The target is a type II toxin-antitoxin system RelE/ParE family toxin from a Flavobacteriales bacterium.

Target sequence: MTLEVSTSARQRLLGIWKRIRDGSSVERAEKVEERLLLRANELLAEPLKGPPEPHLAELNEGHRFLLLGRYKIIYRIIGEVIHITDFFDTKQHPSRMRG

Starting nanobody, numbered sequentially along the chain: QVQLVESGGGLVQAGGSLRLSCAASGFTGSPVMMHWYRQAPGKEREWVAAIIVSDGSTHYADSVKGRFTISRDNAKNTVYLQMNSLKPEDTAVYYCNVEAEDSDGFNYDYWGQGTQVTVSS

All structures and binding outcomes described here are computed predictions, not measurements.

The first mutant, D109Y in the nanobody's CDR3, is a far poorer predicted binder than the starting design. D109 forms salt bridges with target R39 and K49, although it also lies near the like-charged E42. Tyrosine removes the charge and adds bulk, either of which may explain why the mutant cannot be placed reliably on the target. The starting design remains the current lead.

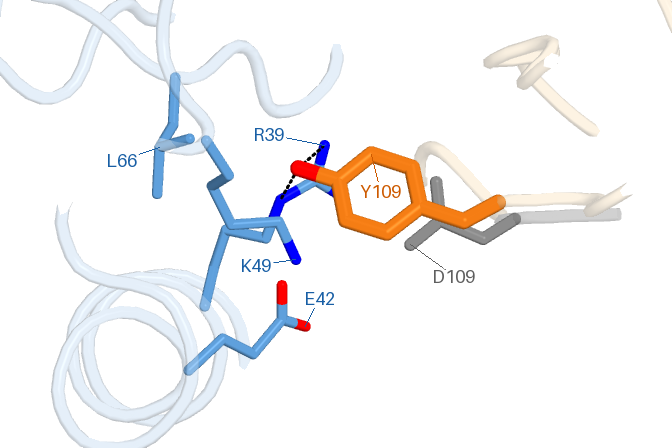
D109Y beside target R39, E42, K49 and L66, with the old side chain in gray, the new one in orange and target residues in blue. Here and below, any dashes link polar atoms that lie close in one sampled model; the discussion ignores those that don't recur across predictions.

Together, the CDR3 mutations D104Y and F106M are expected to hurt greatly. In the current lead, the D104 backbone hydrogen-bonds to target R28, and the F106 ring rests against target R28, K31, V32, R35 and L68. The mutant has no well-defined binding mode. Losing the ring's broad packing is a plausible cause, but the two effects cannot be separated.

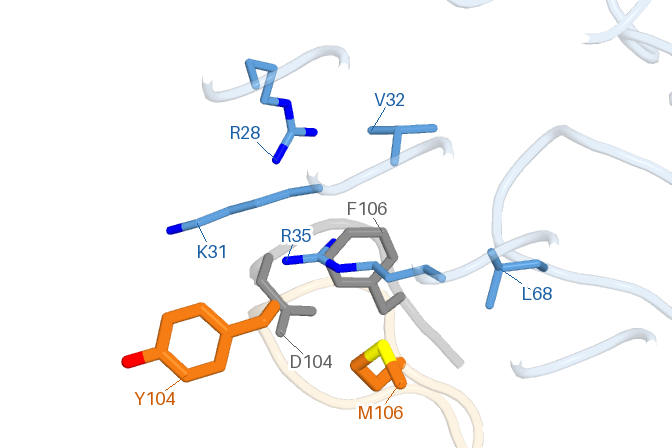
D104Y and F106M with target R28, K31, V32, R35 and L68.

Combining S103P with F106R in CDR3 also gives a much poorer predicted binder, with an uncertain placement. S103 has no consistent target contact, but proline could restrict the loop. Arginine at 106 would bring positive charge toward target R28, K31 and R35, so repulsion may contribute.

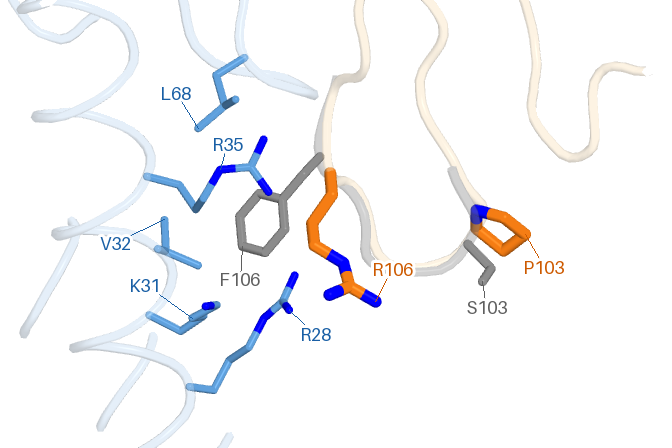
S103P and F106R, laid onto the earlier design's pose, with target R28, K31, V32, R35 and L68.

N107I, in CDR3, is expected to hurt severely. The N107 side chain hydrogen-bonds to the backbone of target L67 and G69 and lies against L68, while its own backbone bonds to target R35. Isoleucine cannot make those side-chain bonds, which probably anchor the loop in this arrangement, and no dependable complex emerges.

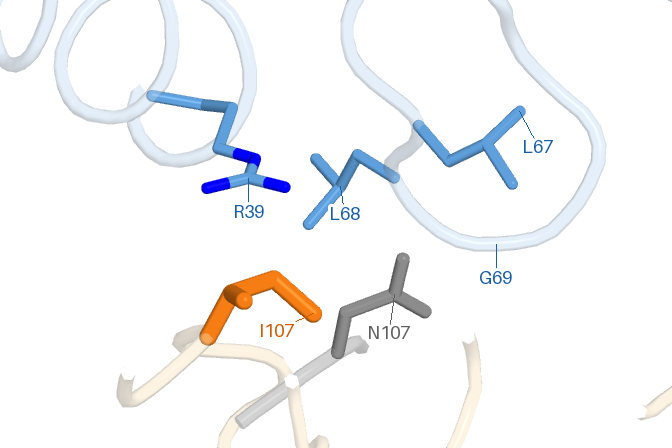
N107I near target R39, L67, L68 and G69.

The mutant carrying I52Q in CDR2 and F106Y in CDR3 is a poorer predicted binder. Glutamine replaces a hydrophobic contact with target F65, and tyrosine adds a hydroxyl to the ring lying against target V32, L68 and their neighbors. Either increase in polarity could be unfavorable, but the modelled complex is too uncertain to show new contacts. The starting design is still the current lead.

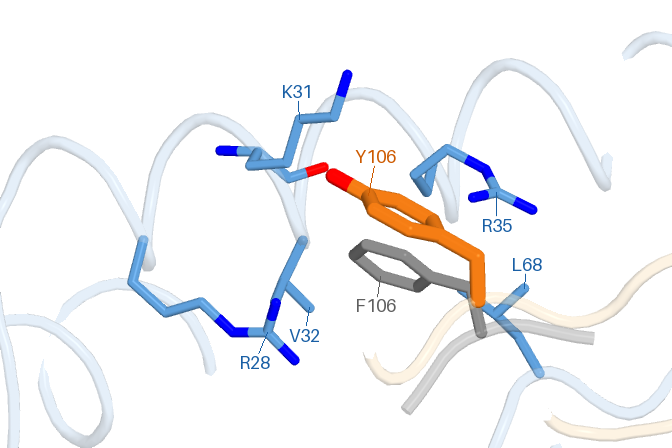
F106Y, laid onto the earlier design's pose, with target R28, K31, V32, R35 and L68.

G29A in CDR1 with G105L in CDR3 is expected to help, and this mutant becomes the current lead. Position 29 makes no persistent contact before or after. G105 only grazes target R28 and G69, whereas leucine packs against R35 and L68, suggesting a gain from burying nonpolar surface, although neither mutation is tested alone.

The surrounding interface also shifts. Binder I52 reaches target L67, binder H59 reaches target F65, and binder E101 hydrogen-bonds to the target G69 backbone. Binder D104 loses its bond to target R28, and F106 leaves target K31 and V32.

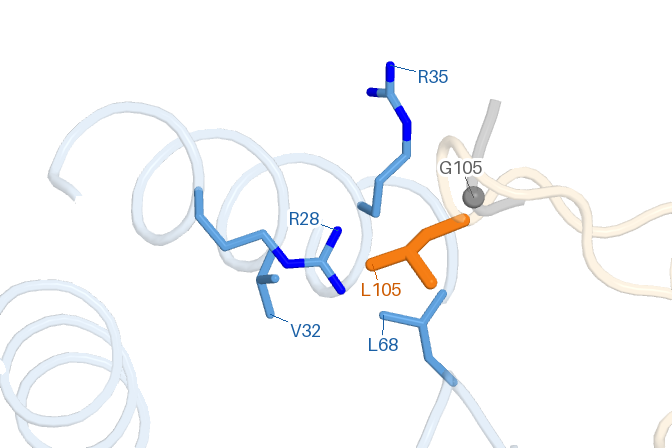
G105L, with the old binder laid onto the new pose, beside target R28, V32, R35 and L68.

Against this new lead, M33V in CDR1 is a far poorer predicted binder and is dropped. The long, flexible methionine spans a hydrophobic patch formed by target P51, F65 and L67. Valine is also nonpolar, but is probably too short to cover that patch, and the mutant finds no clear position on the target.

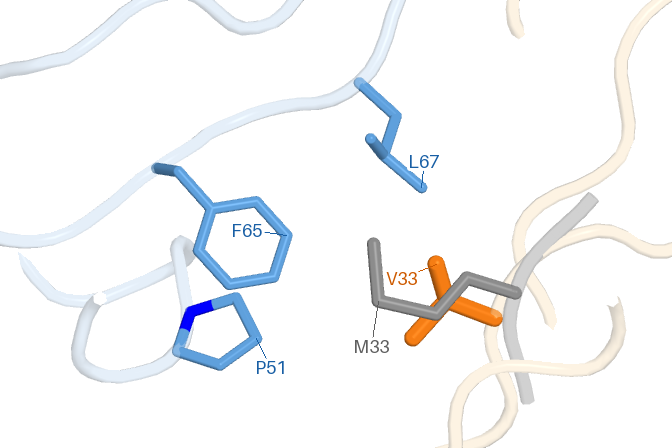
M33V facing target P51, F65 and L67.

N107P is expected to make little difference and is not kept. In the current lead, N107 simply rests against target R39, without its original hydrogen bonds, which may be why it is now replaceable. Proline touches target R35, L38 and R39, and binder Y37 and E99 gain contact with target K49. However, E99 loses its salt bridge to target R39 and approaches the like-charged E42, possibly cancelling those gains.

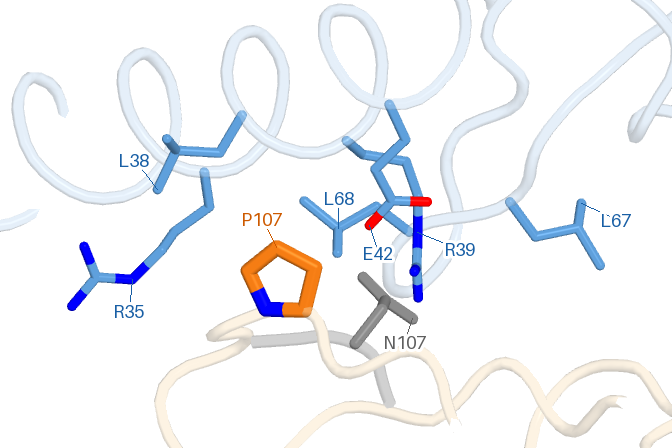
N107P among target R35, L38, R39, E42, L67 and L68.

Pairing F106Y with N107W is expected to hurt, so the current lead stands. Tyrosine retains the packing against target R35 and adds a hydrogen bond to it. Tryptophan retains target R39 and extends to L67 and L68. These added contacts do not explain the decline, though the larger rings may be awkward to accommodate.

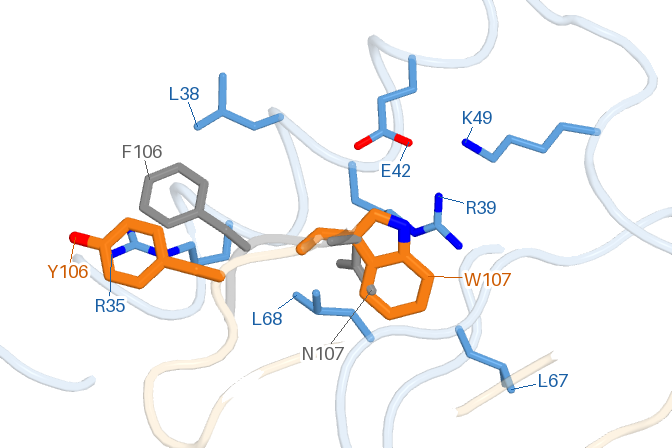
F106Y and N107W with target R35, L38, R39, E42, K49, L67 and L68.

N107V yields a better predicted binder and is carried forward. Like asparagine, valine lies against target R39, and the neighboring binder F106 now also reaches target L38. A compact nonpolar group may suit the aliphatic stem of the arginine. The contrast with the chemically similar N107I probably reflects context, since that mutation was made while asparagine still bonded to the target backbone.

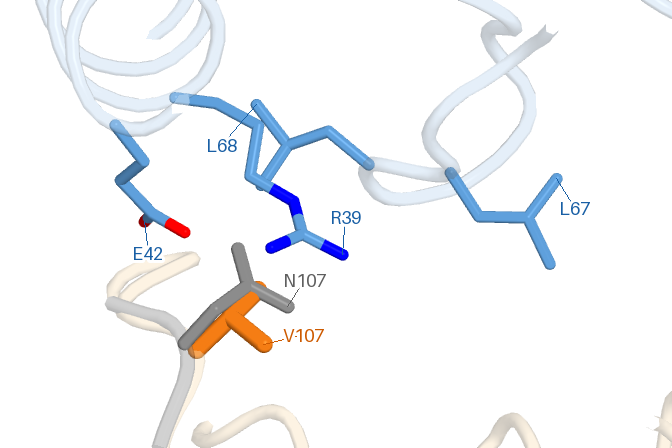
N107V beside target R39, E42, L67 and L68.

F106V leaves predicted binding about the same and is not adopted. Valine keeps the contact with target R35 but gives up L38. With L105 and V107 in place, an aromatic ring at 106 appears dispensable.

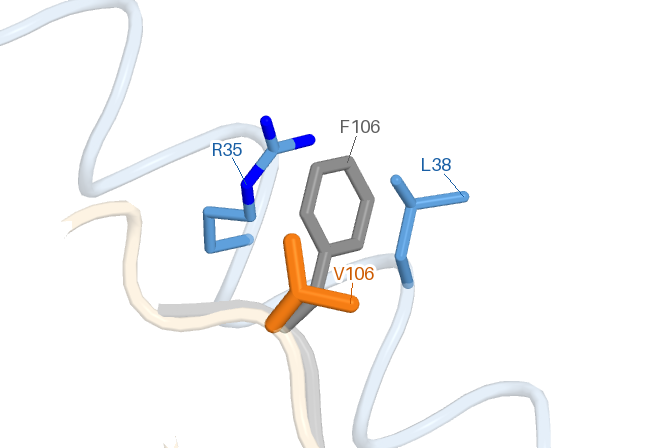
F106V with target R35 and L38.

The CDR3 mutation L105V is expected to hurt greatly. Leucine fits against target R35 and L68, whereas the valine mutant has no reliable bound arrangement. Valine is shorter and branches closer to the backbone, so this site seems to need reach and shape as well as hydrophobicity.

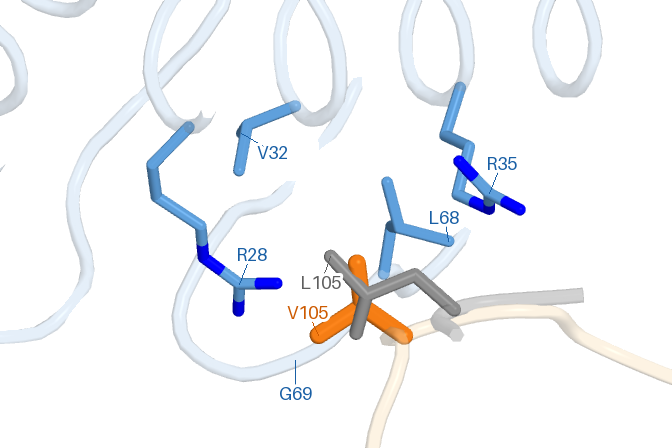
L105V near target R28, V32, R35, L68 and G69.

The double mutant with F106G and V107F is a much poorer predicted binder. Glycine loses target L38 and only brushes R35, while phenylalanine keeps target R39 and adds L68. Binder L105 loses its own contact with L68, the backbone hydrogen bond to target R35 passes from D104 to L105, and D104 gains a salt bridge with target R28. The new ring may displace L105, or glycine may loosen the loop.

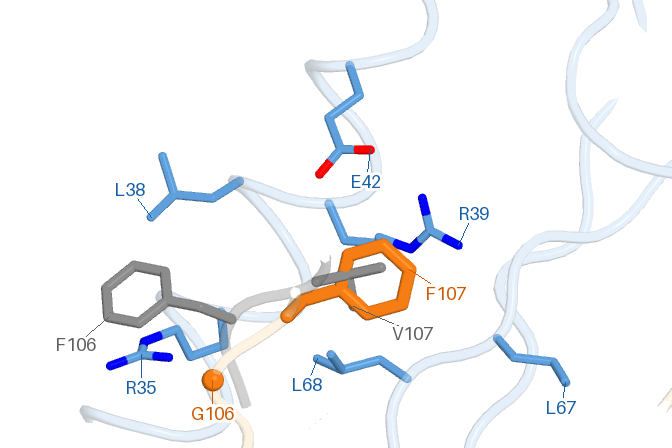
F106G and V107F with target R35, L38, R39, E42, L67 and L68.

L105E is expected to hurt severely, leaving the N107V mutant as the current lead. Glutamate could in principle pair with a nearby target arginine, yet no convincing complex is predicted. Leucine's packing against target R35 and L68 appears to matter more here than complementary charge.

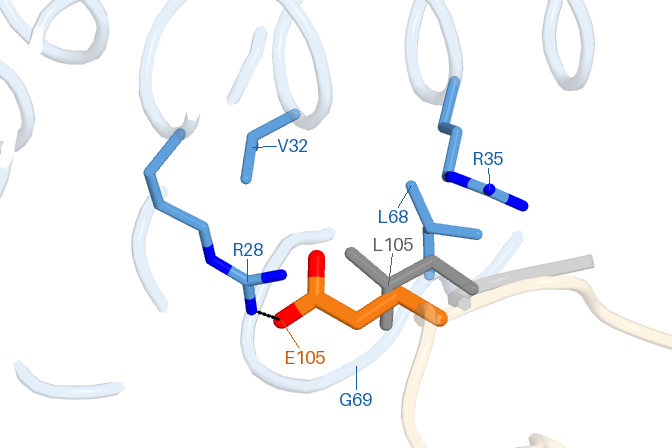
L105E near target R28, V32, R35, L68 and G69.

In CDR2, H59V produces a far better predicted binder, which becomes the current lead. Histidine contacts target P51, P54 and F65 and hydrogen-bonds to the P52 backbone. Valine forgoes that bond and sits against P52 and P54, while binder M33 gains contact with target F65 and binder H35 with target P51. The smaller side chain may let the neighboring nanobody surface settle more closely onto this proline-rich loop.

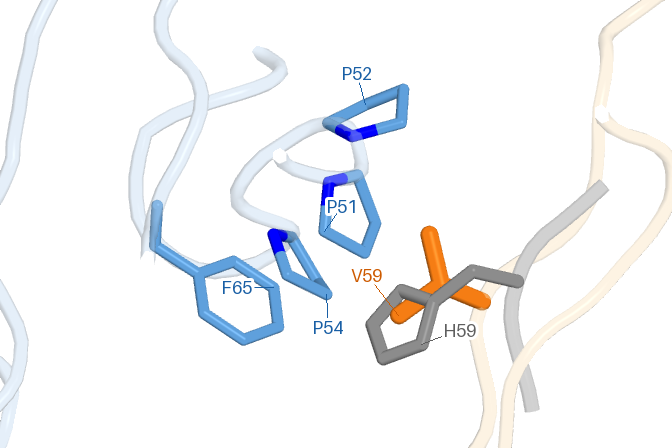
H59V beside target P51, P52, P54 and F65.

M33K together with L105G is expected to hurt greatly and is discarded. Lysine puts a charge where methionine covers target P51, F65 and L67, and glycine removes the side chain that meets target R35 and L68. The mutant's placement is unresolved. Both losses are plausible causes, but their shares are unknown.

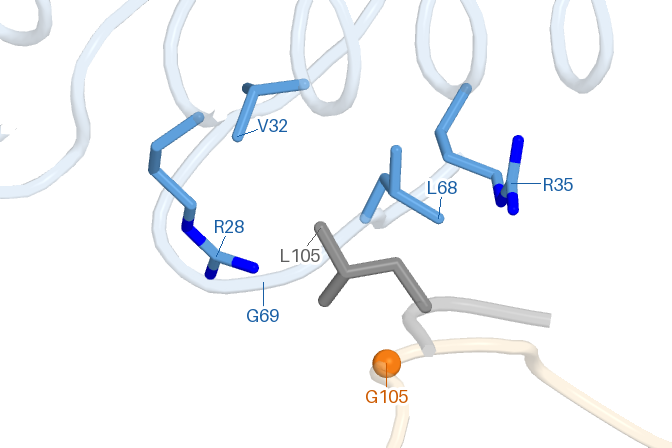
L105G, laid onto the earlier design's pose, with target R28, V32, R35, L68 and G69.

With V59T in CDR2 and D104E in CDR3, predicted binding is essentially unchanged, and the current lead is retained. Threonine keeps target P54, touches P51 and trades packing against P52 for a hydrogen bond to its backbone. Glutamate preserves the salt bridge from position 104 to target K31 and the backbone bond to R35, but not the packing against K31. Elsewhere, binder A50 gains contact with target P51, and binder D109 loses its salt bridge to target K49. Conserving size at 59 and charge at 104 may explain the tolerance.

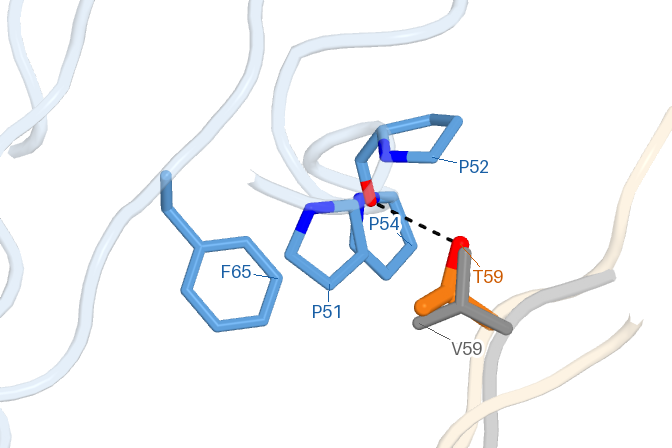
V59T beside target P51, P52, P54 and F65.

The best design overall carries G29A, H59V, G105L and N107V. It is a far better predicted binder than the starting nanobody, and its interface is modelled with confidence.

Final sequence: QVQLVESGGGLVQAGGSLRLSCAASGFTASPVMMHWYRQAPGKEREWVAAIIVSDGSTVYADSVKGRFTISRDNAKNTVYLQMNSLKPEDTAVYYCNVEAEDSDLFVYDYWGQGTQVTVSS

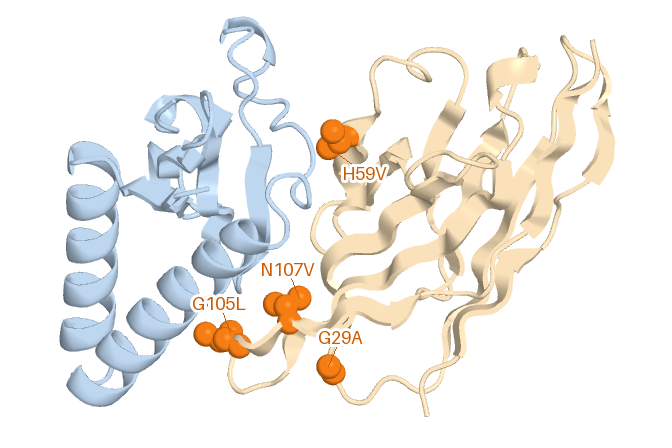
The whole final complex, with the target in pale blue, the binder in pale orange and the side chains that differ from the start as orange spheres.

The predictions favor a binder that covers two neighboring target surfaces with well-fitted nonpolar side chains. The first, formed by target P51, P52, P54, F65 and L67, is met by binder M33, H35, W47, I52 and V59. It favors the length of methionine at 33 and a small branched residue at 59, where valine far outperforms histidine and threonine appears tolerated.

The second, the target helix bearing K31, R35, L38 and R39 together with nearby L68, is met by CDR3. Despite its positive charge, it favors leucine at 105 and, once that leucine is present, valine at 107, while 106 accepts phenylalanine or valine. Acidic binder residues surround this packing: E99, D104 and D109 pair with target R39, K31 and K49, respectively, and E101 bonds to the target G69 backbone.

The predictions argue against shortening M33 or L105, placing glutamate at 105, or replacing D109 with tyrosine, although its salt bridge to target K49 may not be essential. Positive charge at 33 or 106, glutamine at 52, glycine or tyrosine at 106 and large rings at 107 also look unfavorable, but that evidence comes only from double mutants. Overall, side chains of the right size for the current loop arrangement fare better than those that merely add contacts.